# Designing a nanobody against a bacterial DM2 domain-containing protein

The target was a bacterial DM2 domain-containing protein: MTTTPKKKNSAFMRPVQVSETLAEIVGAGPMPRTEVTKKLWDYIKKHKLQDPKNKRNINPDAKLAKALGSPQPIDMFKMTSKISQHLKEPTAAPAR

The starting nanobody, numbered sequentially along its chain: EVQLVESGGGLVQAGGSLRLSCVASGITIDLLEMAWYRQPPGNERDWVATILDDVTDYADSVKGRFTVSRDNAKNTLYLQMNSLEPEDTATYYCWDHTNRIWGQGTLVTVSS

Structure prediction before any mutation:
Amino acid sequence: MTTTPKKKNSAFMRPVQVSETLAEIVGAGPMPRTEVTKKLWDYIKKHKLQDPKNKRNINPDAKLAKALGSPQPIDMFKMTSKISQHLKEPTAAPAR
Amino acid sequence: EVQLVESGGGLVQAGGSLRLSCVASGITIDLLEMAWYRQPPGNERDWVATILDDVTDYADSVKGRFTVSRDNAKNTLYLQMNSLEPEDTATYYCWDHTNRIWGQGTLVTVSS
Repeated sequence: MTTTPKKKNSAFMRPVQVSETLAEIVGAGPMPRTEVTKKLWDYIKKHKLQDPKNKRNINPDAKLAKALGSPQPIDMFKMTSKISQHLKEPTAAPAR
Repeated sequence: EVQLVESGGGLVQAGGSLRLSCVASGITIDLLEMAWYRQPPGNERDWVATILDDVTDYADSVKGRFTVSRDNAKNTLYLQMNSLEPEDTATYYCWDHTNRIWGQGTLVTVSS
């Protein structure tokens, strides 16, 4: 098996835009997706948003509900997918 | 640079076991949503297992036979595969859902 790493700084390490609602949780962007995720989980654990009877379930507080677009309890894997979908590349994009 | 490098694939007899490893570099995988996928020859990639923190989930076809785990000190994701069947033959890929990164794959061949 061959690994042919080119120099670093691939697109997947690029900082992403963070929406205003998500920024209340993870802080203002831009920041890498990994940082968004780790800060999100820091927030969830600090505010005890996991259901104590089922850690897979997240019970959003008001801020997280706003970022998710729903106050309803949500499966942790579904939550991470929703948050990932709302992250944006920096806006300095060239014309098509 | 972020890389995922799988290893541990090979030829194994039906009923046998293998442990796959996925070593990450350039990031720490703690608290990241990580997964294993597999691509049987001539087919699309199928989800196998996912881990986030210490919570795991599995495709029905592998429940009870496969175990995903993570060693944060070694920055490594594992897939323990037991009671292997010829239908498990595939290239197995590590997937970092957070950063949307695939590993290069490791081939598992299960012979009868």

Nothing here was measured in an experiment, so every structure and binding effect is a computational prediction.

## CDR3 near the target's Arg33 and Thr34

The first variant paired p.Asn99Arg with p.Arg100Asp in the binder's CDR3. Asn99 had hydrogen-bonded to target Thr34, while Arg100 sat near the like-charged target Arg33. Together, the replacements were predicted to make the nanobody bind worse. Arg99 touched Thr34 without the hydrogen bond, and Asp100 found no lasting partner. Any charge relief may have been offset by moving an arginine next door. The starting design remained the incumbent, the best so far.

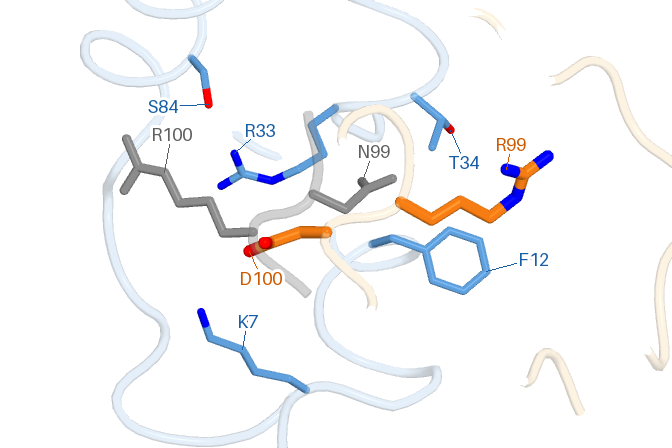
Replacements p.Asn99Arg and p.Arg100Asp near target Phe12, Arg33 and Thr34, with old side chains gray, new ones orange and target residues blue. Throughout, dashed lines are the polar contacts of just the one model drawn; a bond that most other predictions lack is treated as absent in the text.

## CDR2 and the target surface around Phe77

In CDR2, p.Leu52Tyr replaced a leucine nestled against target Trp41, Met76 and Phe77. Predicted binding fell sharply, and the variant could not be placed reliably on the target. This greasy patch probably needed a closer match in shape than tyrosine offered.

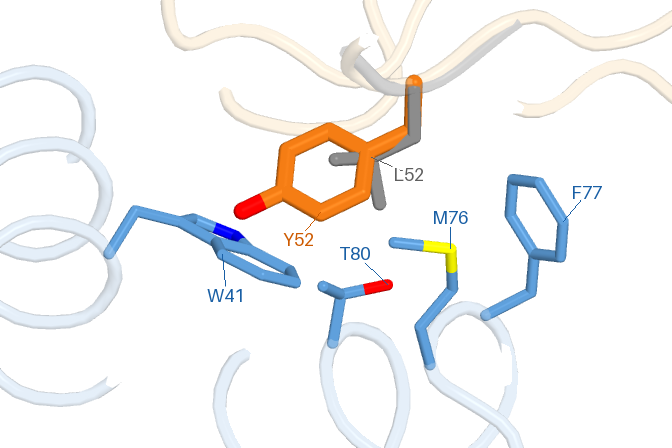
Replacement p.Leu52Tyr, laid onto the earlier pose, with target Trp41, Met76, Phe77 and Thr80.

Nearby, p.Val55Phe enlarged a binder residue that touched target Arg56, Met76 and Phe77. The resulting affinity was predicted to be lower. The binding orientation became uncertain, perhaps because a ring was too bulky for the space valine had occupied.

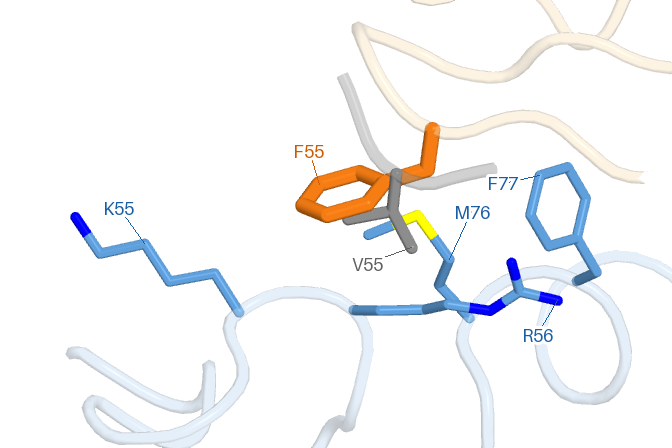
Replacement p.Val55Phe with target Lys55, Arg56, Met76 and Phe77.

Replacement p.Asp57Ile changed a CDR2 aspartate that formed a salt bridge with target Arg56. It made the nanobody bind better in the model, and this variant became the incumbent. Ile57 lay against target Phe77, while binder Leu31, Asn99 and Arg100 gained contact with target Trp41, Met13 and Phe12, respectively. Covering an aromatic ring may have been worth more than an ion pair, since water competes strongly for charged groups.

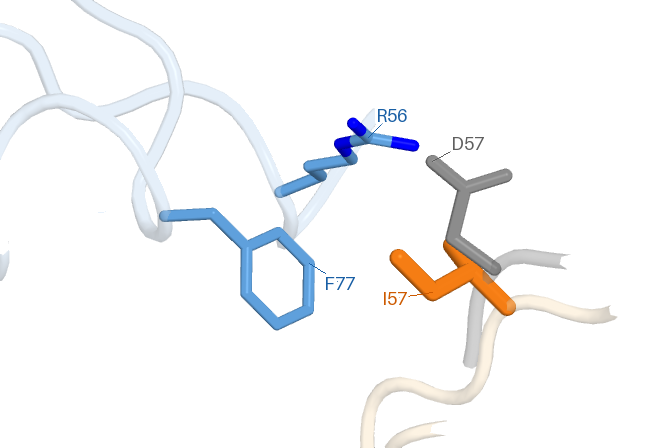
Replacement p.Asp57Ile with target Arg56 and Phe77.

## CDR1 and CDR2 along the target's helices

The next variant combined p.Thr28Ile in CDR1 with p.Leu52Ser. Thr28 had hydrogen-bonded through its backbone to target Lys38, and Leu52 had covered target Trp41, Met76 and Phe77. Computed binding dropped steeply, with no dependable placement of the nanobody. Small, polar serine would plausibly leave that patch underfilled, though the two effects could not be separated.

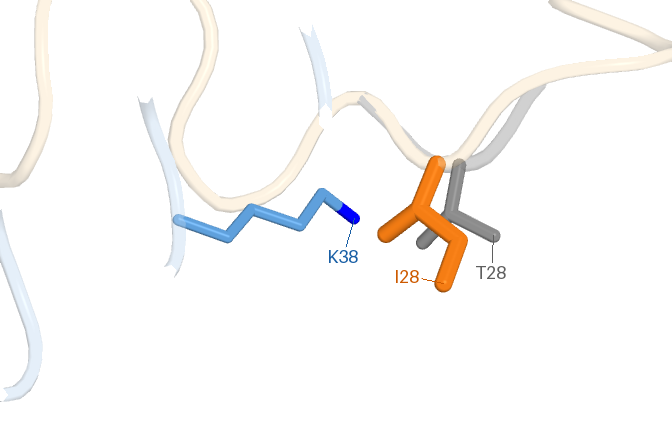
Replacement p.Thr28Ile, laid onto the earlier pose, with target Lys38.

In CDR1, p.Glu33Ile replaced a glutamate that rested against target Phe77 and hydrogen-bonded to target Thr80. Introduced into the binder, it lowered the predicted affinity. Ile33 touched Thr80, but the hydrogen bond and the Phe77 contact were gone. A shorter, branched side chain may have fitted this spot less well.

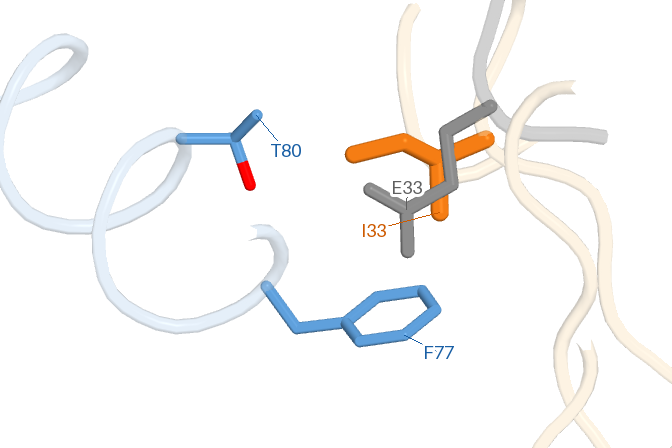
Replacement p.Glu33Ile with target Phe77 and Thr80.

Replacement p.Leu52Ile swapped the binder's leucine at target Trp41, Met76 and Phe77 for its isomer. The model had this variant binding far worse and left its position unresolved. Isoleucine is just as large and greasy but branches nearer the backbone, which suggested that shape mattered here.

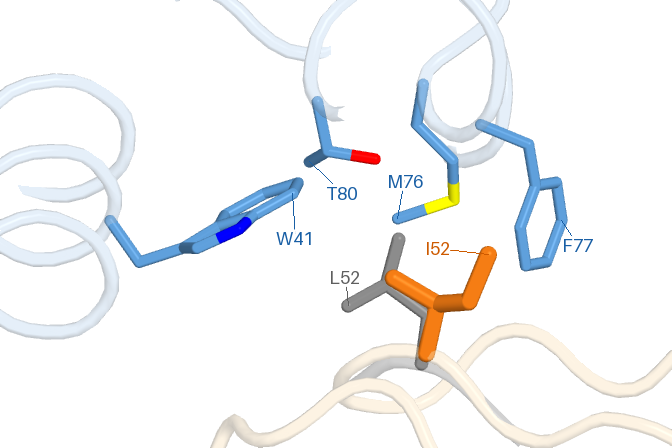
Replacement p.Leu52Ile, laid onto the earlier pose, with target Trp41, Met76, Phe77 and Thr80.

Then p.Glu33Tyr arrived with p.Arg100Gly. Glu33 had engaged target Phe77 and Thr80, and Arg100 had leaned on target Phe12. Predicted binding went down a long way. Tyr33 touched both of glutamate's partners without its hydrogen bond, and Gly100 held nothing steadily. Contacts shuffled elsewhere, with binder Thr28 losing its bond to target Lys38. Either the added ring or the missing arginine could have been responsible.

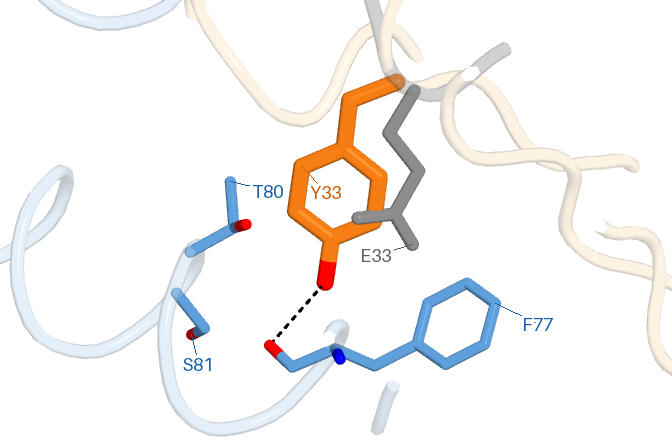
Replacement p.Glu33Tyr with target Phe77, Thr80 and Ser81.

Replacement p.Leu32Phe altered a CDR1 leucine lying against target Thr34 and Thr37. It gave a severely compromised affinity in the prediction. Phe32 kept both neighbors, but the nanobody shifted, breaking the links from binder Thr28, Leu31 and Asn99 to target Lys38, Trp41 and Met13. The ring probably acted as a wedge against the helix.

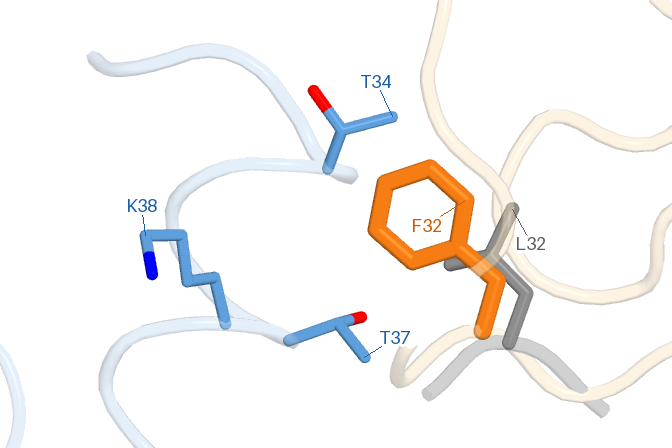
Replacement p.Leu32Phe with target Thr34, Thr37 and Lys38.

With p.Leu52Phe, a purely nonpolar ring replaced the binder's leucine facing target Trp41, Met76 and Phe77. This was predicted to make binding much weaker, and no trustworthy arrangement emerged. Tyrosine's hydroxyl was therefore unlikely to have been its only problem. The incumbent still carried just p.Asp57Ile.

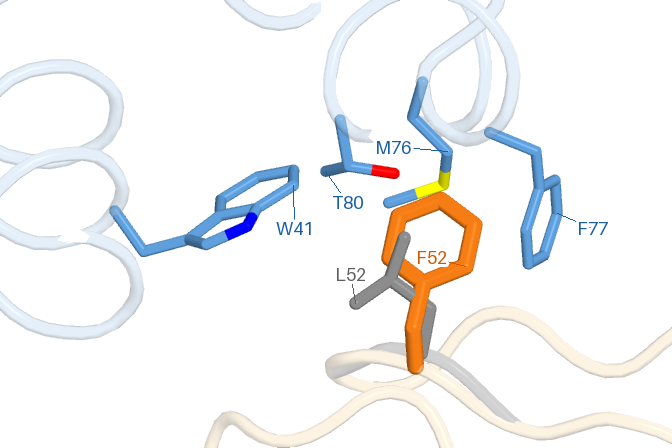
Replacement p.Leu52Phe, laid onto the earlier pose, with target Trp41, Met76, Phe77 and Thr80.

## CDR3 near the target's Met13, and CDR2 near Phe77

In CDR3, p.Thr98Val was combined with p.Asn99Leu. Thr98 had touched target Arg33. Asn99 had touched target Met13 and hydrogen-bonded to target Thr34 and, through its backbone, Ser10. Predicted binding went up, and both replacements entered the incumbent. Val98 met Arg33, Thr34 and Thr37, while Leu99 sat against Met13 and Thr34. Nonpolar contact with methionine and the threonine methyl groups may have outweighed the lost hydrogen bonds, although neither replacement was tried alone.

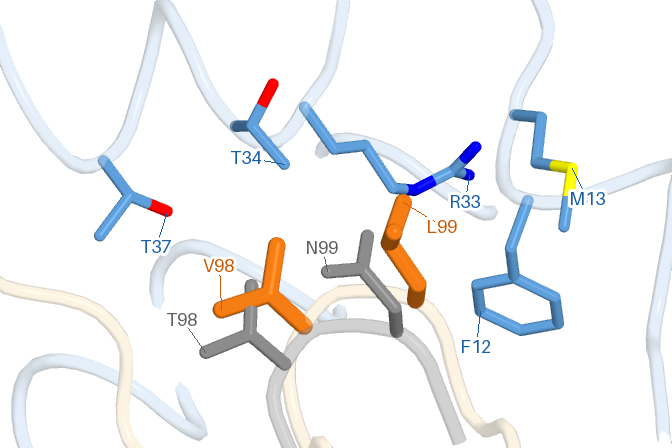
Replacements p.Thr98Val and p.Asn99Leu with target Phe12, Met13, Arg33, Thr34 and Thr37.

On this new background, p.Leu52Tyr again replaced the binder's leucine against target Trp41, Met76 and Phe77. The computed affinity was greatly reduced, and the docking was again uncertain. The revised CDR3 apparently could not compensate for a mismatch here.

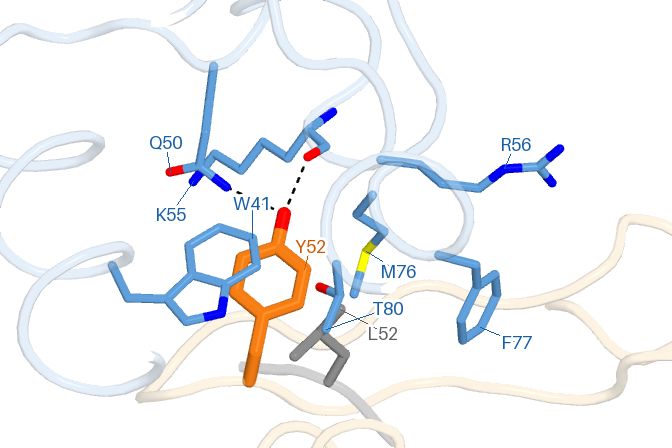
Replacement p.Leu52Tyr amid target residues including Trp41, Met76, Phe77 and Thr80.

Another variant joined the reversion p.Ile57Asp with p.Arg100Gly. Ile57 had covered target Phe77, while Arg100 had touched target Phe12 and sat near the like-charged target Lys88. The pair made the nanobody bind far worse in the model. Asp57 recovered its salt bridge to target Arg56, and Gly100 had no stable contact. Giving up isoleucine's earlier advantage probably contributed, and losing arginine may have added to the cost.

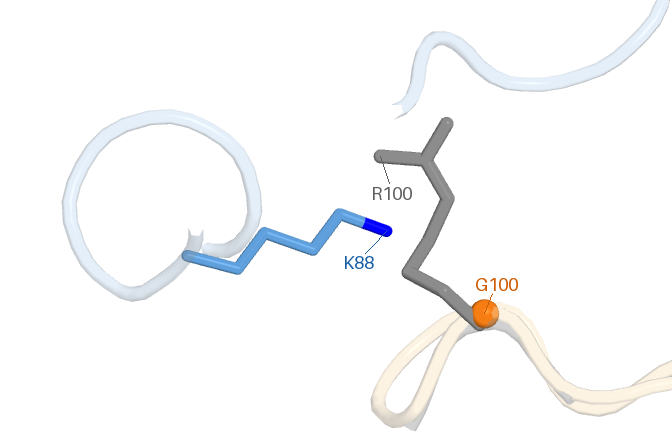
Replacement p.Arg100Gly, with the old binder laid onto the new pose, near target Lys88.

## CDR1 and CDR2 around the target's Phe77, Trp41 and Lys38

Replacement p.Glu33Ile was tried on this incumbent, where Glu33 still touched target Phe77 and hydrogen-bonded to target Thr80. Predicted binding declined. Ile33 reached only Thr80, and the nanobody shifted, separating binder Val2 from target Met13 and binder Thr28 from target Lys38. A poor local fit seemed to disturb distant contacts.

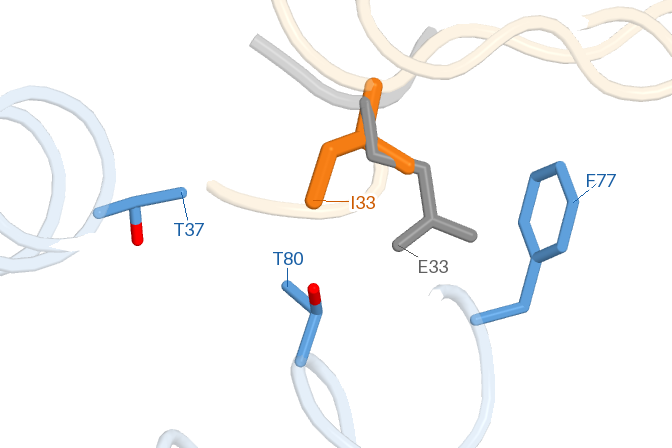
Replacement p.Glu33Ile with target Thr37, Phe77 and Thr80.

In CDR2, p.Ile57Pro replaced the isoleucine resting on target Phe77. The modelled affinity was roughly conserved, so the incumbent kept Ile57. Proline also touched Phe77, suggesting that nonpolar contact mattered more here than exact shape.

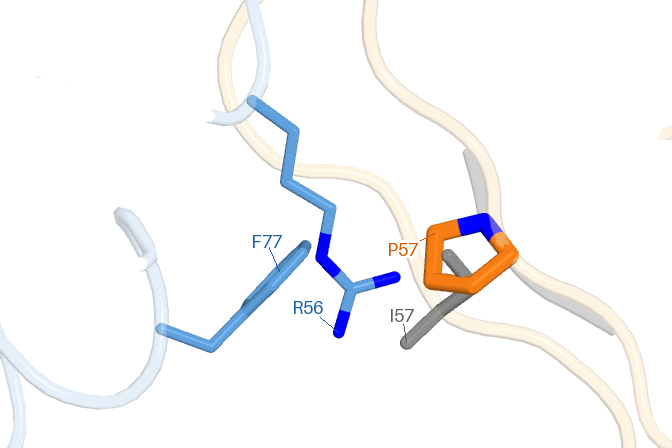
Replacement p.Ile57Pro with target Arg56 and Phe77.

Replacement p.Asp53Tyr changed a CDR2 aspartate that formed a salt bridge with target Lys45. It was predicted to make the nanobody bind better, and it joined the incumbent. Tyr53 lay against target Trp41 and Gln50, binder Asp54 hydrogen-bonded to Gln50, and binder Leu52 reached target Thr80. The broad ring contact probably outweighed the losses, which included the salt bridge and binder Glu33's hydrogen bond to Thr80.

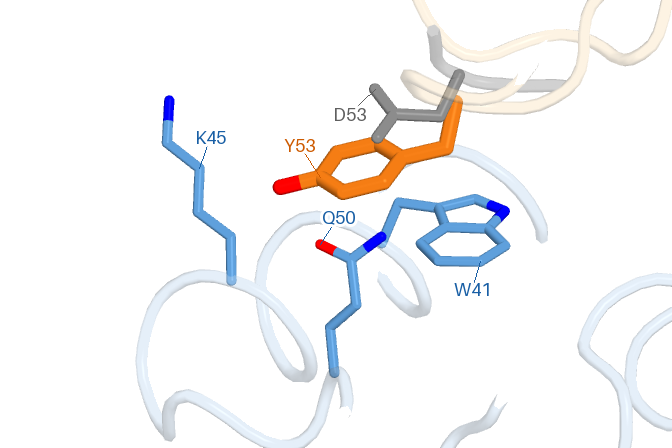
Replacement p.Asp53Tyr with target Trp41, Lys45 and Gln50.

With Tyr53 in place, p.Glu33Ile replaced a glutamate that now touched only target Phe77. Computed binding fell heavily. Ile33 also touched Phe77, but the nanobody adopted a different orientation. With no hydrogen bond left to lose, that bond could not explain glutamate's advantage. Its shape or charge may have helped seat the binder, but the contacts did not settle this.

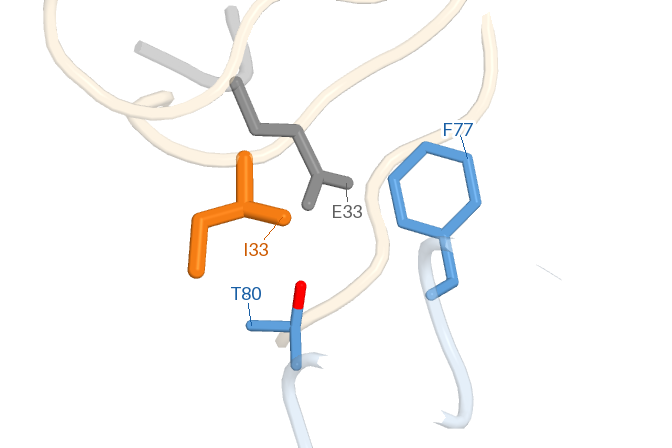
Replacement p.Glu33Ile with target Phe77 and Thr80.

In CDR1, p.Thr28Asp replaced the threonine whose backbone hydrogen-bonded to target Lys38. It left the predicted affinity about the same, and the incumbent stayed. Asp28 kept the backbone bond and added a salt bridge to Lys38. The cost of pulling both charges away from water may have cancelled their attraction.

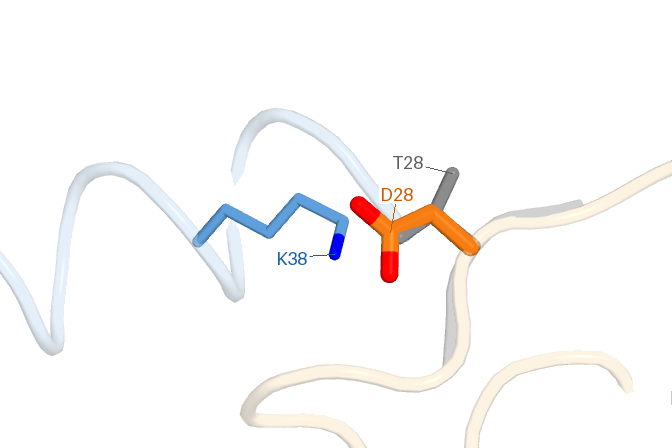
Replacement p.Thr28Asp with target Lys38.

## What this target wants from a binder

The best design carried p.Asp53Tyr, p.Asp57Ile, p.Thr98Val and p.Asn99Leu. It had a confidently modelled interface and was predicted to bind far better than the starting nanobody.

Its sequence was: EVQLVESGGGLVQAGGSLRLSCVASGITIDLLEMAWYRQPPGNERDWVATILYDVTIYADSVKGRFTVSRDNAKNTLYLQMNSLEPEDTATYYCWDHVLRIWGQGTLVTVSS

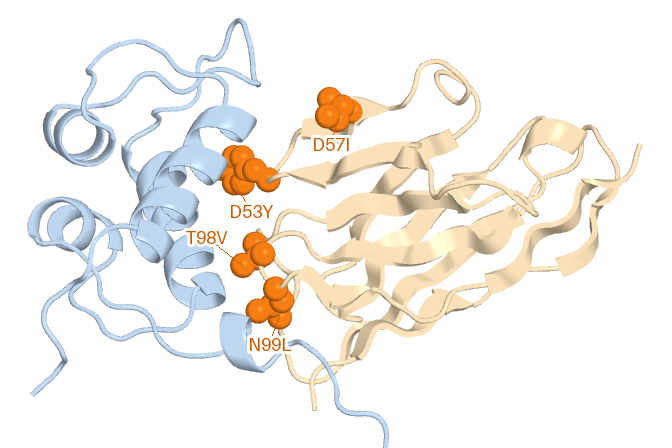
The final complex, with the target pale blue, the binder pale orange and the side chains that differ from the start as orange spheres.

The predictions favored closely fitted nonpolar contact, centered on binder Leu52 against target Trp41, Met76 and Phe77. Every alternative tried there fared far worse, even isoleucine. Around it, they favored tyrosine at binder position 53 against target Trp41, and isoleucine or proline at 57 against target Phe77. In CDR3, they favored Val98 and Leu99 as a pair, over target Arg33, Thr34 and Met13.

They also favored keeping binder Leu32 and Val55, where phenylalanine seemed too bulky, and Glu33, which beat isoleucine on every background tried. Binder Arg100 beside target Phe12 looked worth retaining, though it was never changed alone.

The things to avoid were reshaping position 52, forcing rings into snug spots and counting on salt bridges. Trading away the bridges to target Lys45 and Arg56 improved predicted binding, while adding one to target Lys38 made no clear difference.